# Reading a nanobody interface, change by change

A methionine sits on the last helix of the target, a putative bacterial two-component response regulator, offering a flexible, greasy side chain among charged and polar neighbours. That helix, a second helix and nearby loops and strand formed the site for a nanobody. Every judgement of binding here rests on computed structures and interfaces, not on experiment.

Target sequence: MPAKVLIVDDEANIVISLEFLMQQAGYEVAIARNGEEALEQIENFRPDLILLDVMLPGVNGFDILQRVRQHASLHELPVIMLTAKGREVEVTKGLALGANAYITKPFSTRNLLEEVRRQLDACRQMDADKKHETLTD

Starting nanobody: QVQLVESGGGLVQPGRSLRLSCAASGYTLSFGNMAWYRQAPGKQRELVASILINGQTVYADSVKGRFTISRDNGKNTVYLQMNSLKPEDTAVYYCNVRFRNYWGQGTQVTVSS

Numbering runs sequentially along each chain, without an antibody scheme. At the start, the binder's first loop, CDR1, met target Ala122, Gln125 and Met126. CDR2 reached from target Thr92 and Leu95 to Glu115 and Arg118, while CDR3 lay near target Glu76 and Gly98. In each round, a script changed the parent, meaning the best design so far.

## Round 1: Y27R + V58I

Y27R + V58I made the binder inferior to the parent in predicted binding. Binder Tyr27 had rested on target Met126, and binder Val58 on target Thr92 and Leu95. The variant could not be placed reliably, so its contacts offered no explanation, and neither change could be blamed alone. The parent stayed.

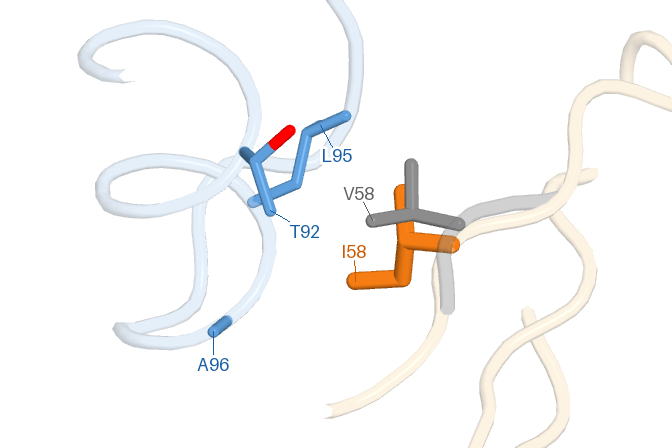
V58I, with the old side chain in gray, the new one in orange, and target Thr92, Leu95 and Ala96 in blue. Only one of the repeated predictions is pictured each time, with dashes for its possible hydrogen bonds; only those that persist from model to model count as bonds in the text.

## Round 2: R98Q

When R98Q was applied, binding was expected to weaken. Binder Arg98 had hydrogen-bonded to the backbone of target Leu95 and Ala96. Glutamine is shorter and neutral, so it may have failed to reach those carbonyls, though no dependable pose showed this. The change was dropped.

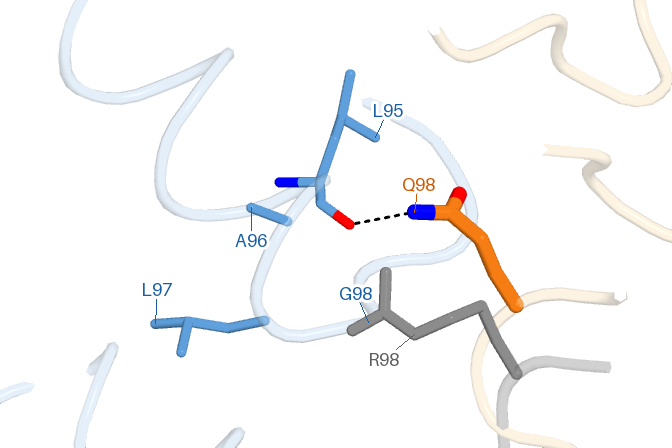
R98Q beside target Leu95, Ala96, Leu97 and Gly98.

## Round 3: N54Q + V58W + F99W

When N54Q + V58W + F99W was introduced, predicted binding declined steeply. Binder Asn54 had hydrogen-bonded to target Glu115, binder Val58 had touched target Thr92 and Leu95, and binder Phe99 had lain against target Arg69 and Gly98. All three side chains grew, making crowding plausible, but the variant's position was uncertain. None was kept.

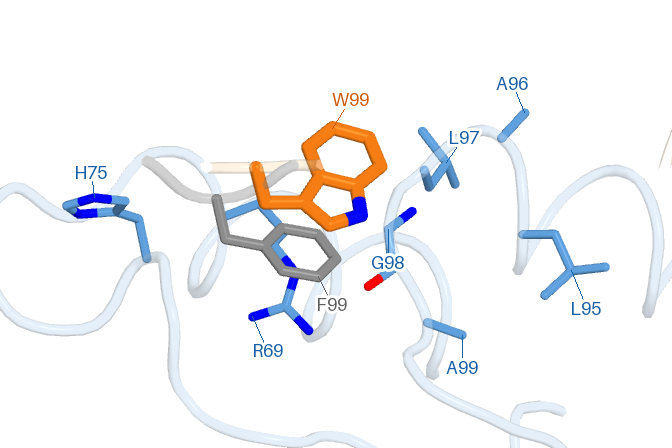
F99W near target Arg69, His75 and Gly98.

## Round 4: I53W

What I53W did was greatly reduce modelled binding. Binder Ile53 had fitted against target Arg118 and Ala122. No trustworthy pose emerged; tryptophan's broad, rigid ring was perhaps too large for that helix surface. Isoleucine remained.

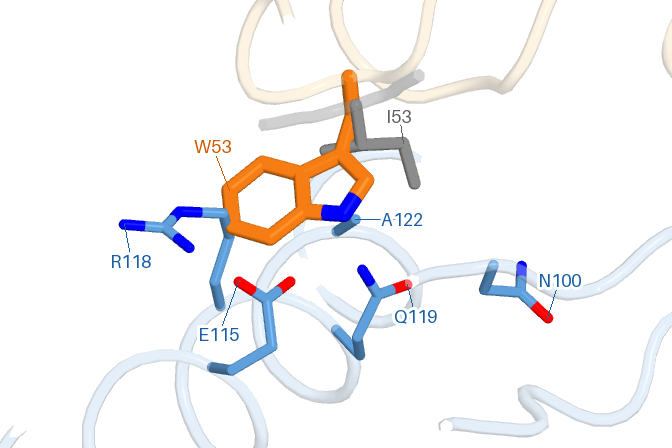
I53W laid onto the parent's pose, near target Glu115, Arg118 and Ala122.

## Round 5: Y27R + F31Y

The outcome of Y27R + F31Y was a predicted gain in binding. Binder residue 27 traded its contact with target Met126 for a salt bridge to target Asp129. Binder Tyr31 kept phenylalanine's contacts with target Ala122 and Gln125, added Met126, and hydrogen-bonded to Asp129. A positive charge and a hydroxyl both suit a carboxylate, which probably outweighed losing the salt bridge between binder Arg100 and target Glu76. Neither change was tested alone, and both entered the parent.

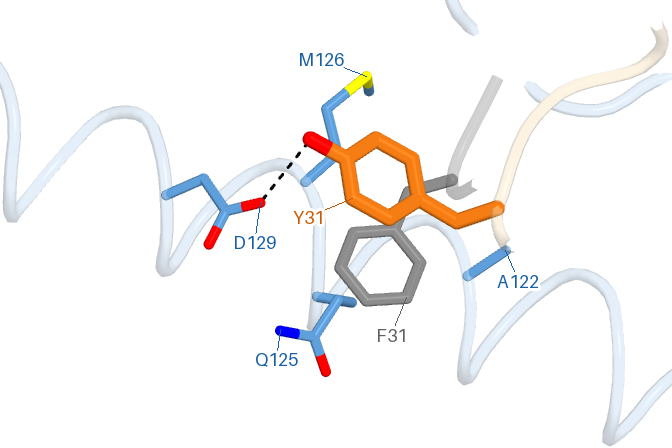
F31Y beside target Ala122, Gln125, Met126 and Asp129.

## Round 6: N33I

N33I made a poorer predicted binder than the parent. Binder Asn33 had hydrogen-bonded to the backbone of target Asn100, whereas isoleucine merely leaned on that residue. A hydrocarbon cannot satisfy a polar backbone group, which may explain the loss even though binder Arg100 regained its salt bridge. Asparagine was retained.

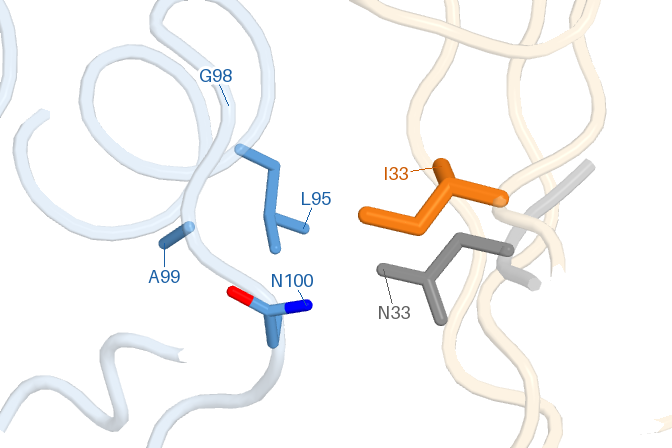
N33I near target Gly98, Ala99 and Asn100.

## Round 7: Y31E + N33D + I53F

With Y31E + N33D + I53F applied, binding was expected to weaken sharply. Binder Tyr31, Asn33 and Ile53 had engaged target Asp129, Asn100 and Arg118, respectively; their replacements had no reliable placement. Repulsion between the new glutamate and target Asp129 was one suspect, alongside an acid facing backbone and a bulky ring. The parent stood.

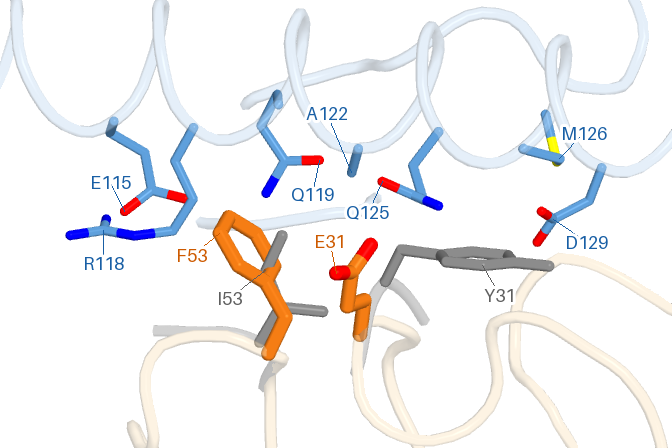
Y31E + I53F laid onto the parent's pose, along target Arg118, Ala122, Met126 and Asp129.

## Round 8: I53L

When I53L was introduced, computed binding improved greatly. Binder Leu53 lay against target Arg118 just as isoleucine had, so the local contacts did not explain the gain. Elsewhere, hydrogen bonds appeared from binder Gln1, Asn33 and Arg98 to target Glu133, Ala99 and Glu76, respectively. Moving the side chain's branch one carbon outward may have let the whole binder settle better. This became the parent.

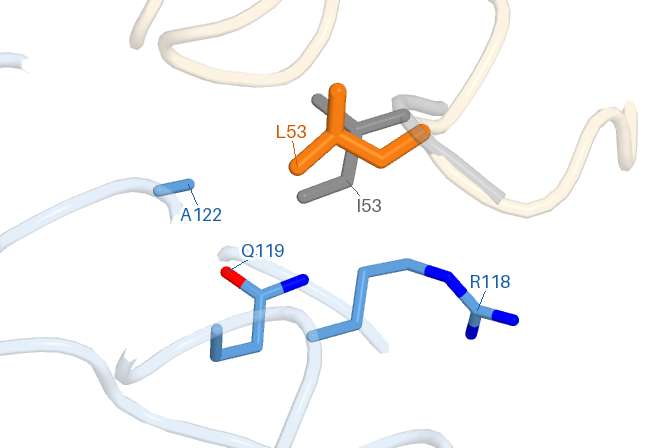
I53L beside target Arg118, Gln119 and Ala122.

## Round 9: R27L + Y31R

What R27L + Y31R did was cut predicted binding severely. Binder Arg27 and Tyr31 had both held target Asp129. In a shifted pose, binder Leu27 touched target Met126, while binder Arg31 lay on target Ala122 and Gln125 without pairing with the aspartate. Abandoning that acid probably contributed. Both changes were discarded.

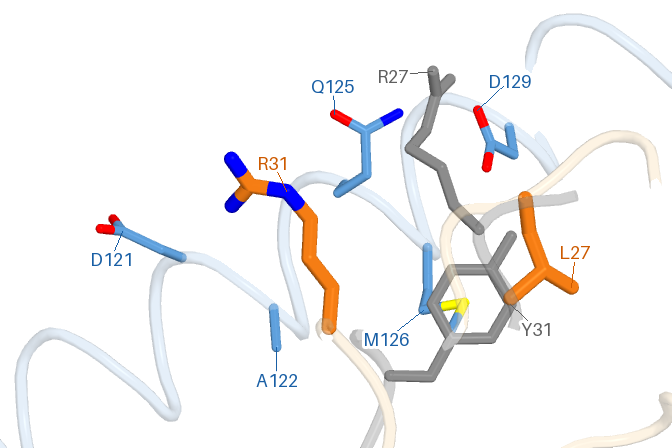
R27L + Y31R near target Ala122, Gln125, Met126 and Asp129.

## Round 10: Y31I + Q56V

The outcome of Y31I + Q56V was a large loss of modelled binding. Binder Tyr31 had hydrogen-bonded to target Asp129, and binder Gln56 to target Tyr102. Neither new side chain can form such bonds, a likely cost, although the variant gave no credible pose to inspect. The parent was unchanged.

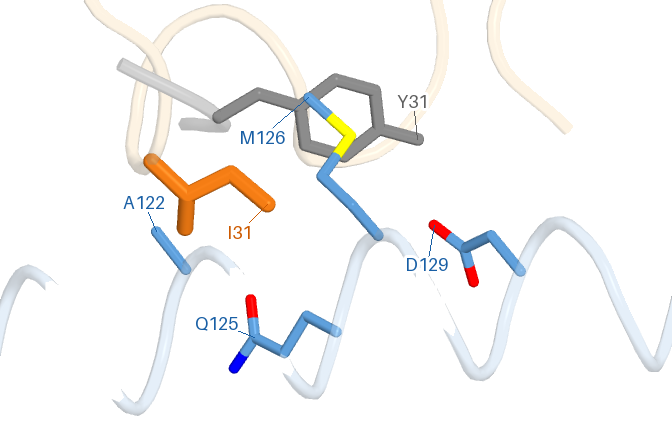
Y31I beside target Gln125, Met126 and Asp129.

## Round 11: R27N + Y31K

R27N + Y31K left the binder far inferior to the parent in predicted affinity. Binder Asn27 lost arginine's salt bridge and made no lasting contact. Binder Lys31 formed its own salt bridge to target Asp129, but the hydrogen bonds gained in round 8 disappeared. Pairing a charge with that acid was apparently not enough, and neither change survived.

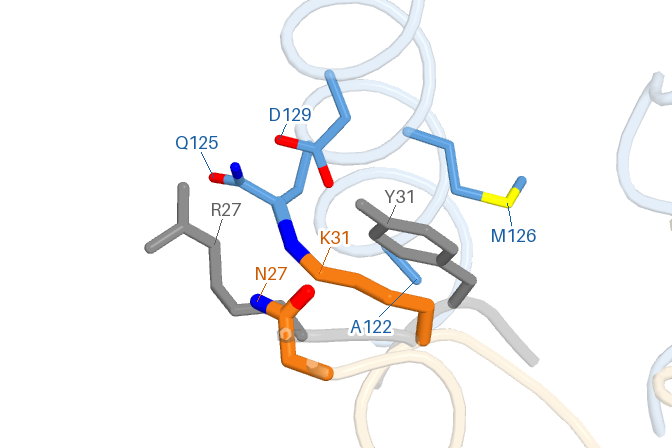
R27N + Y31K near target Gln125, Met126 and Asp129.

## Round 12: L29S

When L29S was applied, binding was expected to stay about the same. Neither leucine nor serine at binder position 29 touched the target consistently, which presumably explained the indifference. The parent kept leucine.

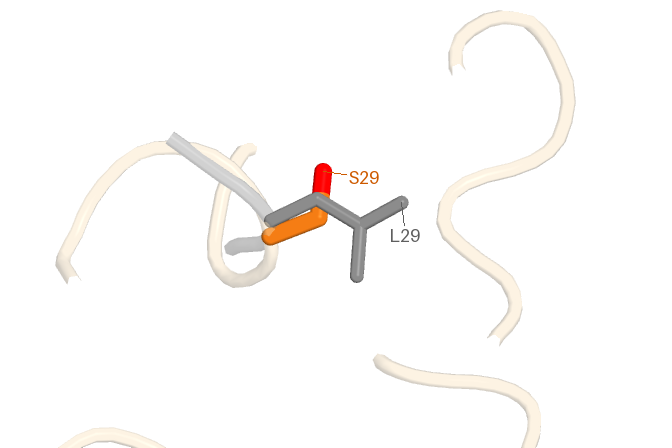
L29S, with no target residue close enough to draw.

## Round 13: R98Q

When R98Q was introduced into this later parent, predicted binding declined. Binder Arg98 had by now been hydrogen-bonding to the backbone of target Glu76 and resting on target Met126. Glutamine only grazed target Leu95, seemingly giving up arginine's reach without finding a replacement partner. Arginine stayed.

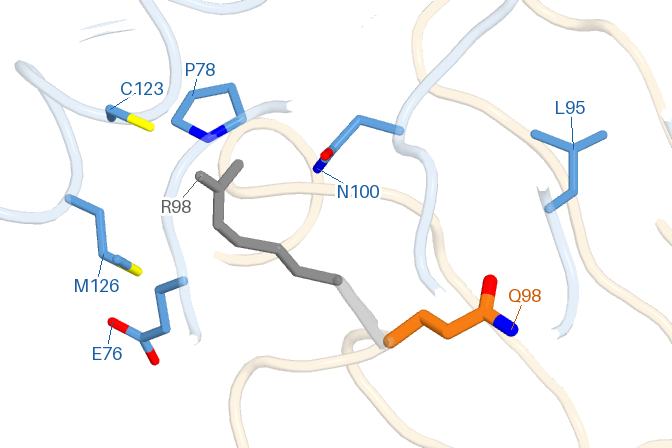
R98Q among target Glu76, Leu95, Asn100 and Met126.

## Round 14: G32S + N33M

What G32S + N33M did was reduce computed binding heavily. Binder position 32 had no persistent contact before or after. Binder Asn33 had hydrogen-bonded to the backbone of target Ala99 and Asn100, which methionine only brushed. The pose moved, and binder Arg27 lost its salt bridge. This echoed round 6, although replacing a flexible glycine could also have disturbed the loop. Both were dropped.

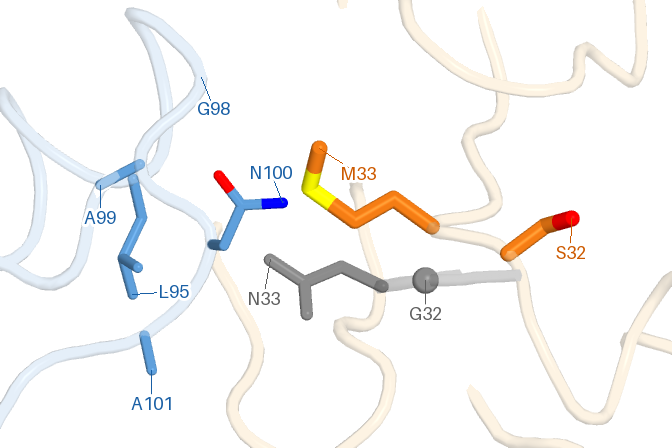
G32S + N33M near target Gly98, Ala99 and Asn100.

## Round 15: L53D

The outcome of L53D was a large predicted loss of binding. Binder Leu53 had rested against target Arg118, and the variant could not be positioned with confidence. An acid beside arginine looks attractive, but arginine also has a hydrocarbon stem, and nonpolar packing was probably what this position supplied. Leucine remained.

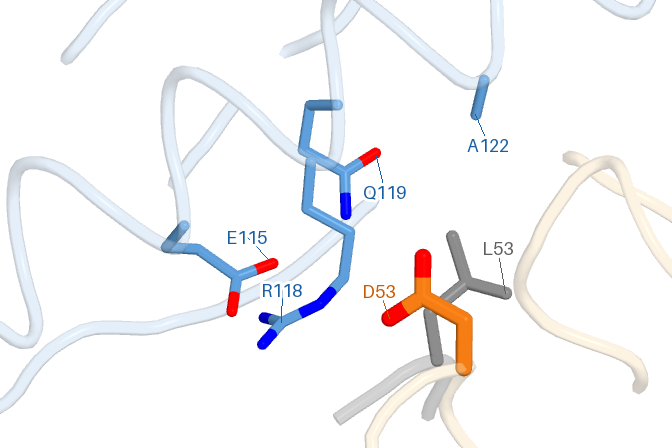
L53D beside target Glu115, Arg118 and Ala122.

## Round 16: R98Q + F99K + R100P

R98Q + F99K + R100P made the binder superior to the parent in predicted binding. Binder Phe99 had lain on target Arg69, Leu97 and Gly98. Its replacement, Lys99, took over the former role of binder Arg98, hydrogen-bonding to the backbone of target Glu76 and resting on target Met126, as well as Cys123. Binder Gln98 now hydrogen-bonded to the backbone of target Gly98 and Ala99. Binder Pro100 skimmed the target where arginine had made no lasting contact.

Elsewhere, binder Tyr37 gained contact with target Ala96, and binder Arg27 lost its salt bridge. R98Q alone had twice lowered predicted binding, so its value apparently depended on its neighbours. All three changes were kept.

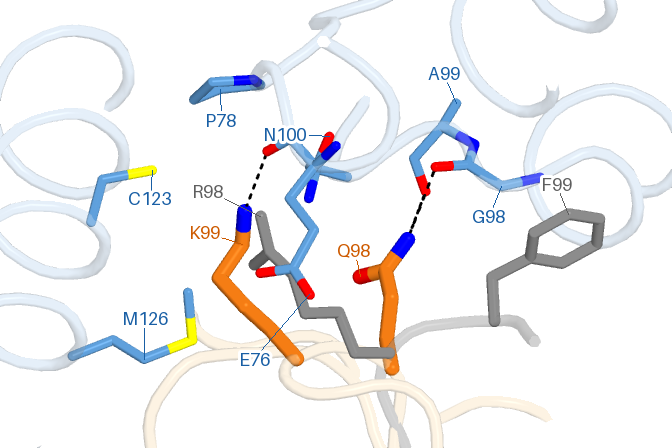
R98Q + F99K, with the old binder laid onto the new pose, near target Glu76, Gly98, Ala99 and Met126.

## The resulting design

The round 16 design was the best overall, with far better predicted binding than the start and a confidently modelled interface. It carried Y27R + F31Y + I53L + R98Q + F99K + R100P.

Final nanobody: QVQLVESGGGLVQPGRSLRLSCAASGRTLSYGNMAWYRQAPGKQRELVASILLNGQTVYADSVKGRFTISRDNGKNTVYLQMNSLKPEDTAVYYCNVQKPNYWGQGTQVTVSS

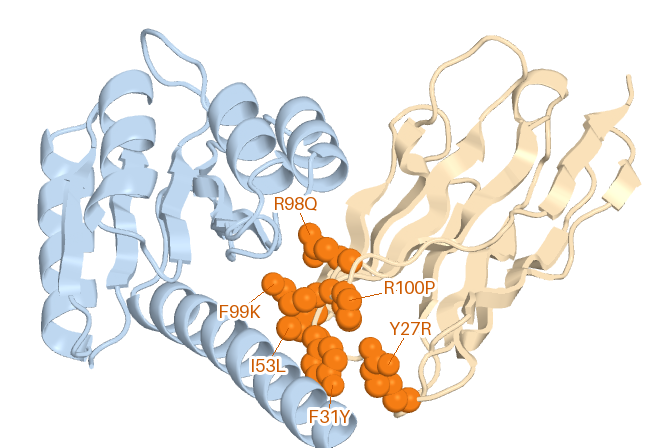
The whole final complex, with the target pale blue, the binder pale orange, and side chains that differ from the start as orange spheres.

## What this target wants from a binder

Along the target's last helix, the predictions favored tyrosine at binder position 31, covering target Gln125 and Met126 while hydrogen-bonding to Asp129. Binder Arg27 arrived with it, but its salt bridge was absent from the final model. Binder position 53 did best with leucine against target Arg118, beside binder Asn54 bonding to target Glu115.

At the target's loops, the predictions favored side chains that hydrogen-bond to backbone: binder Asn33, and Gln98 together with Lys99 in a loop containing Pro100. Binder Tyr37, Leu47, Leu52 and Val58 supplied hydrophobic packing around target Leu95, Ala96 and Tyr102.

The predictions argued against tryptophan or aspartate at binder position 53, nonpolar residues at 33, and glutamine at 98 on its own. Variants that replaced binder Tyr31 or enlarged Val58 also fared poorly, though always alongside other changes, so those warnings were less certain.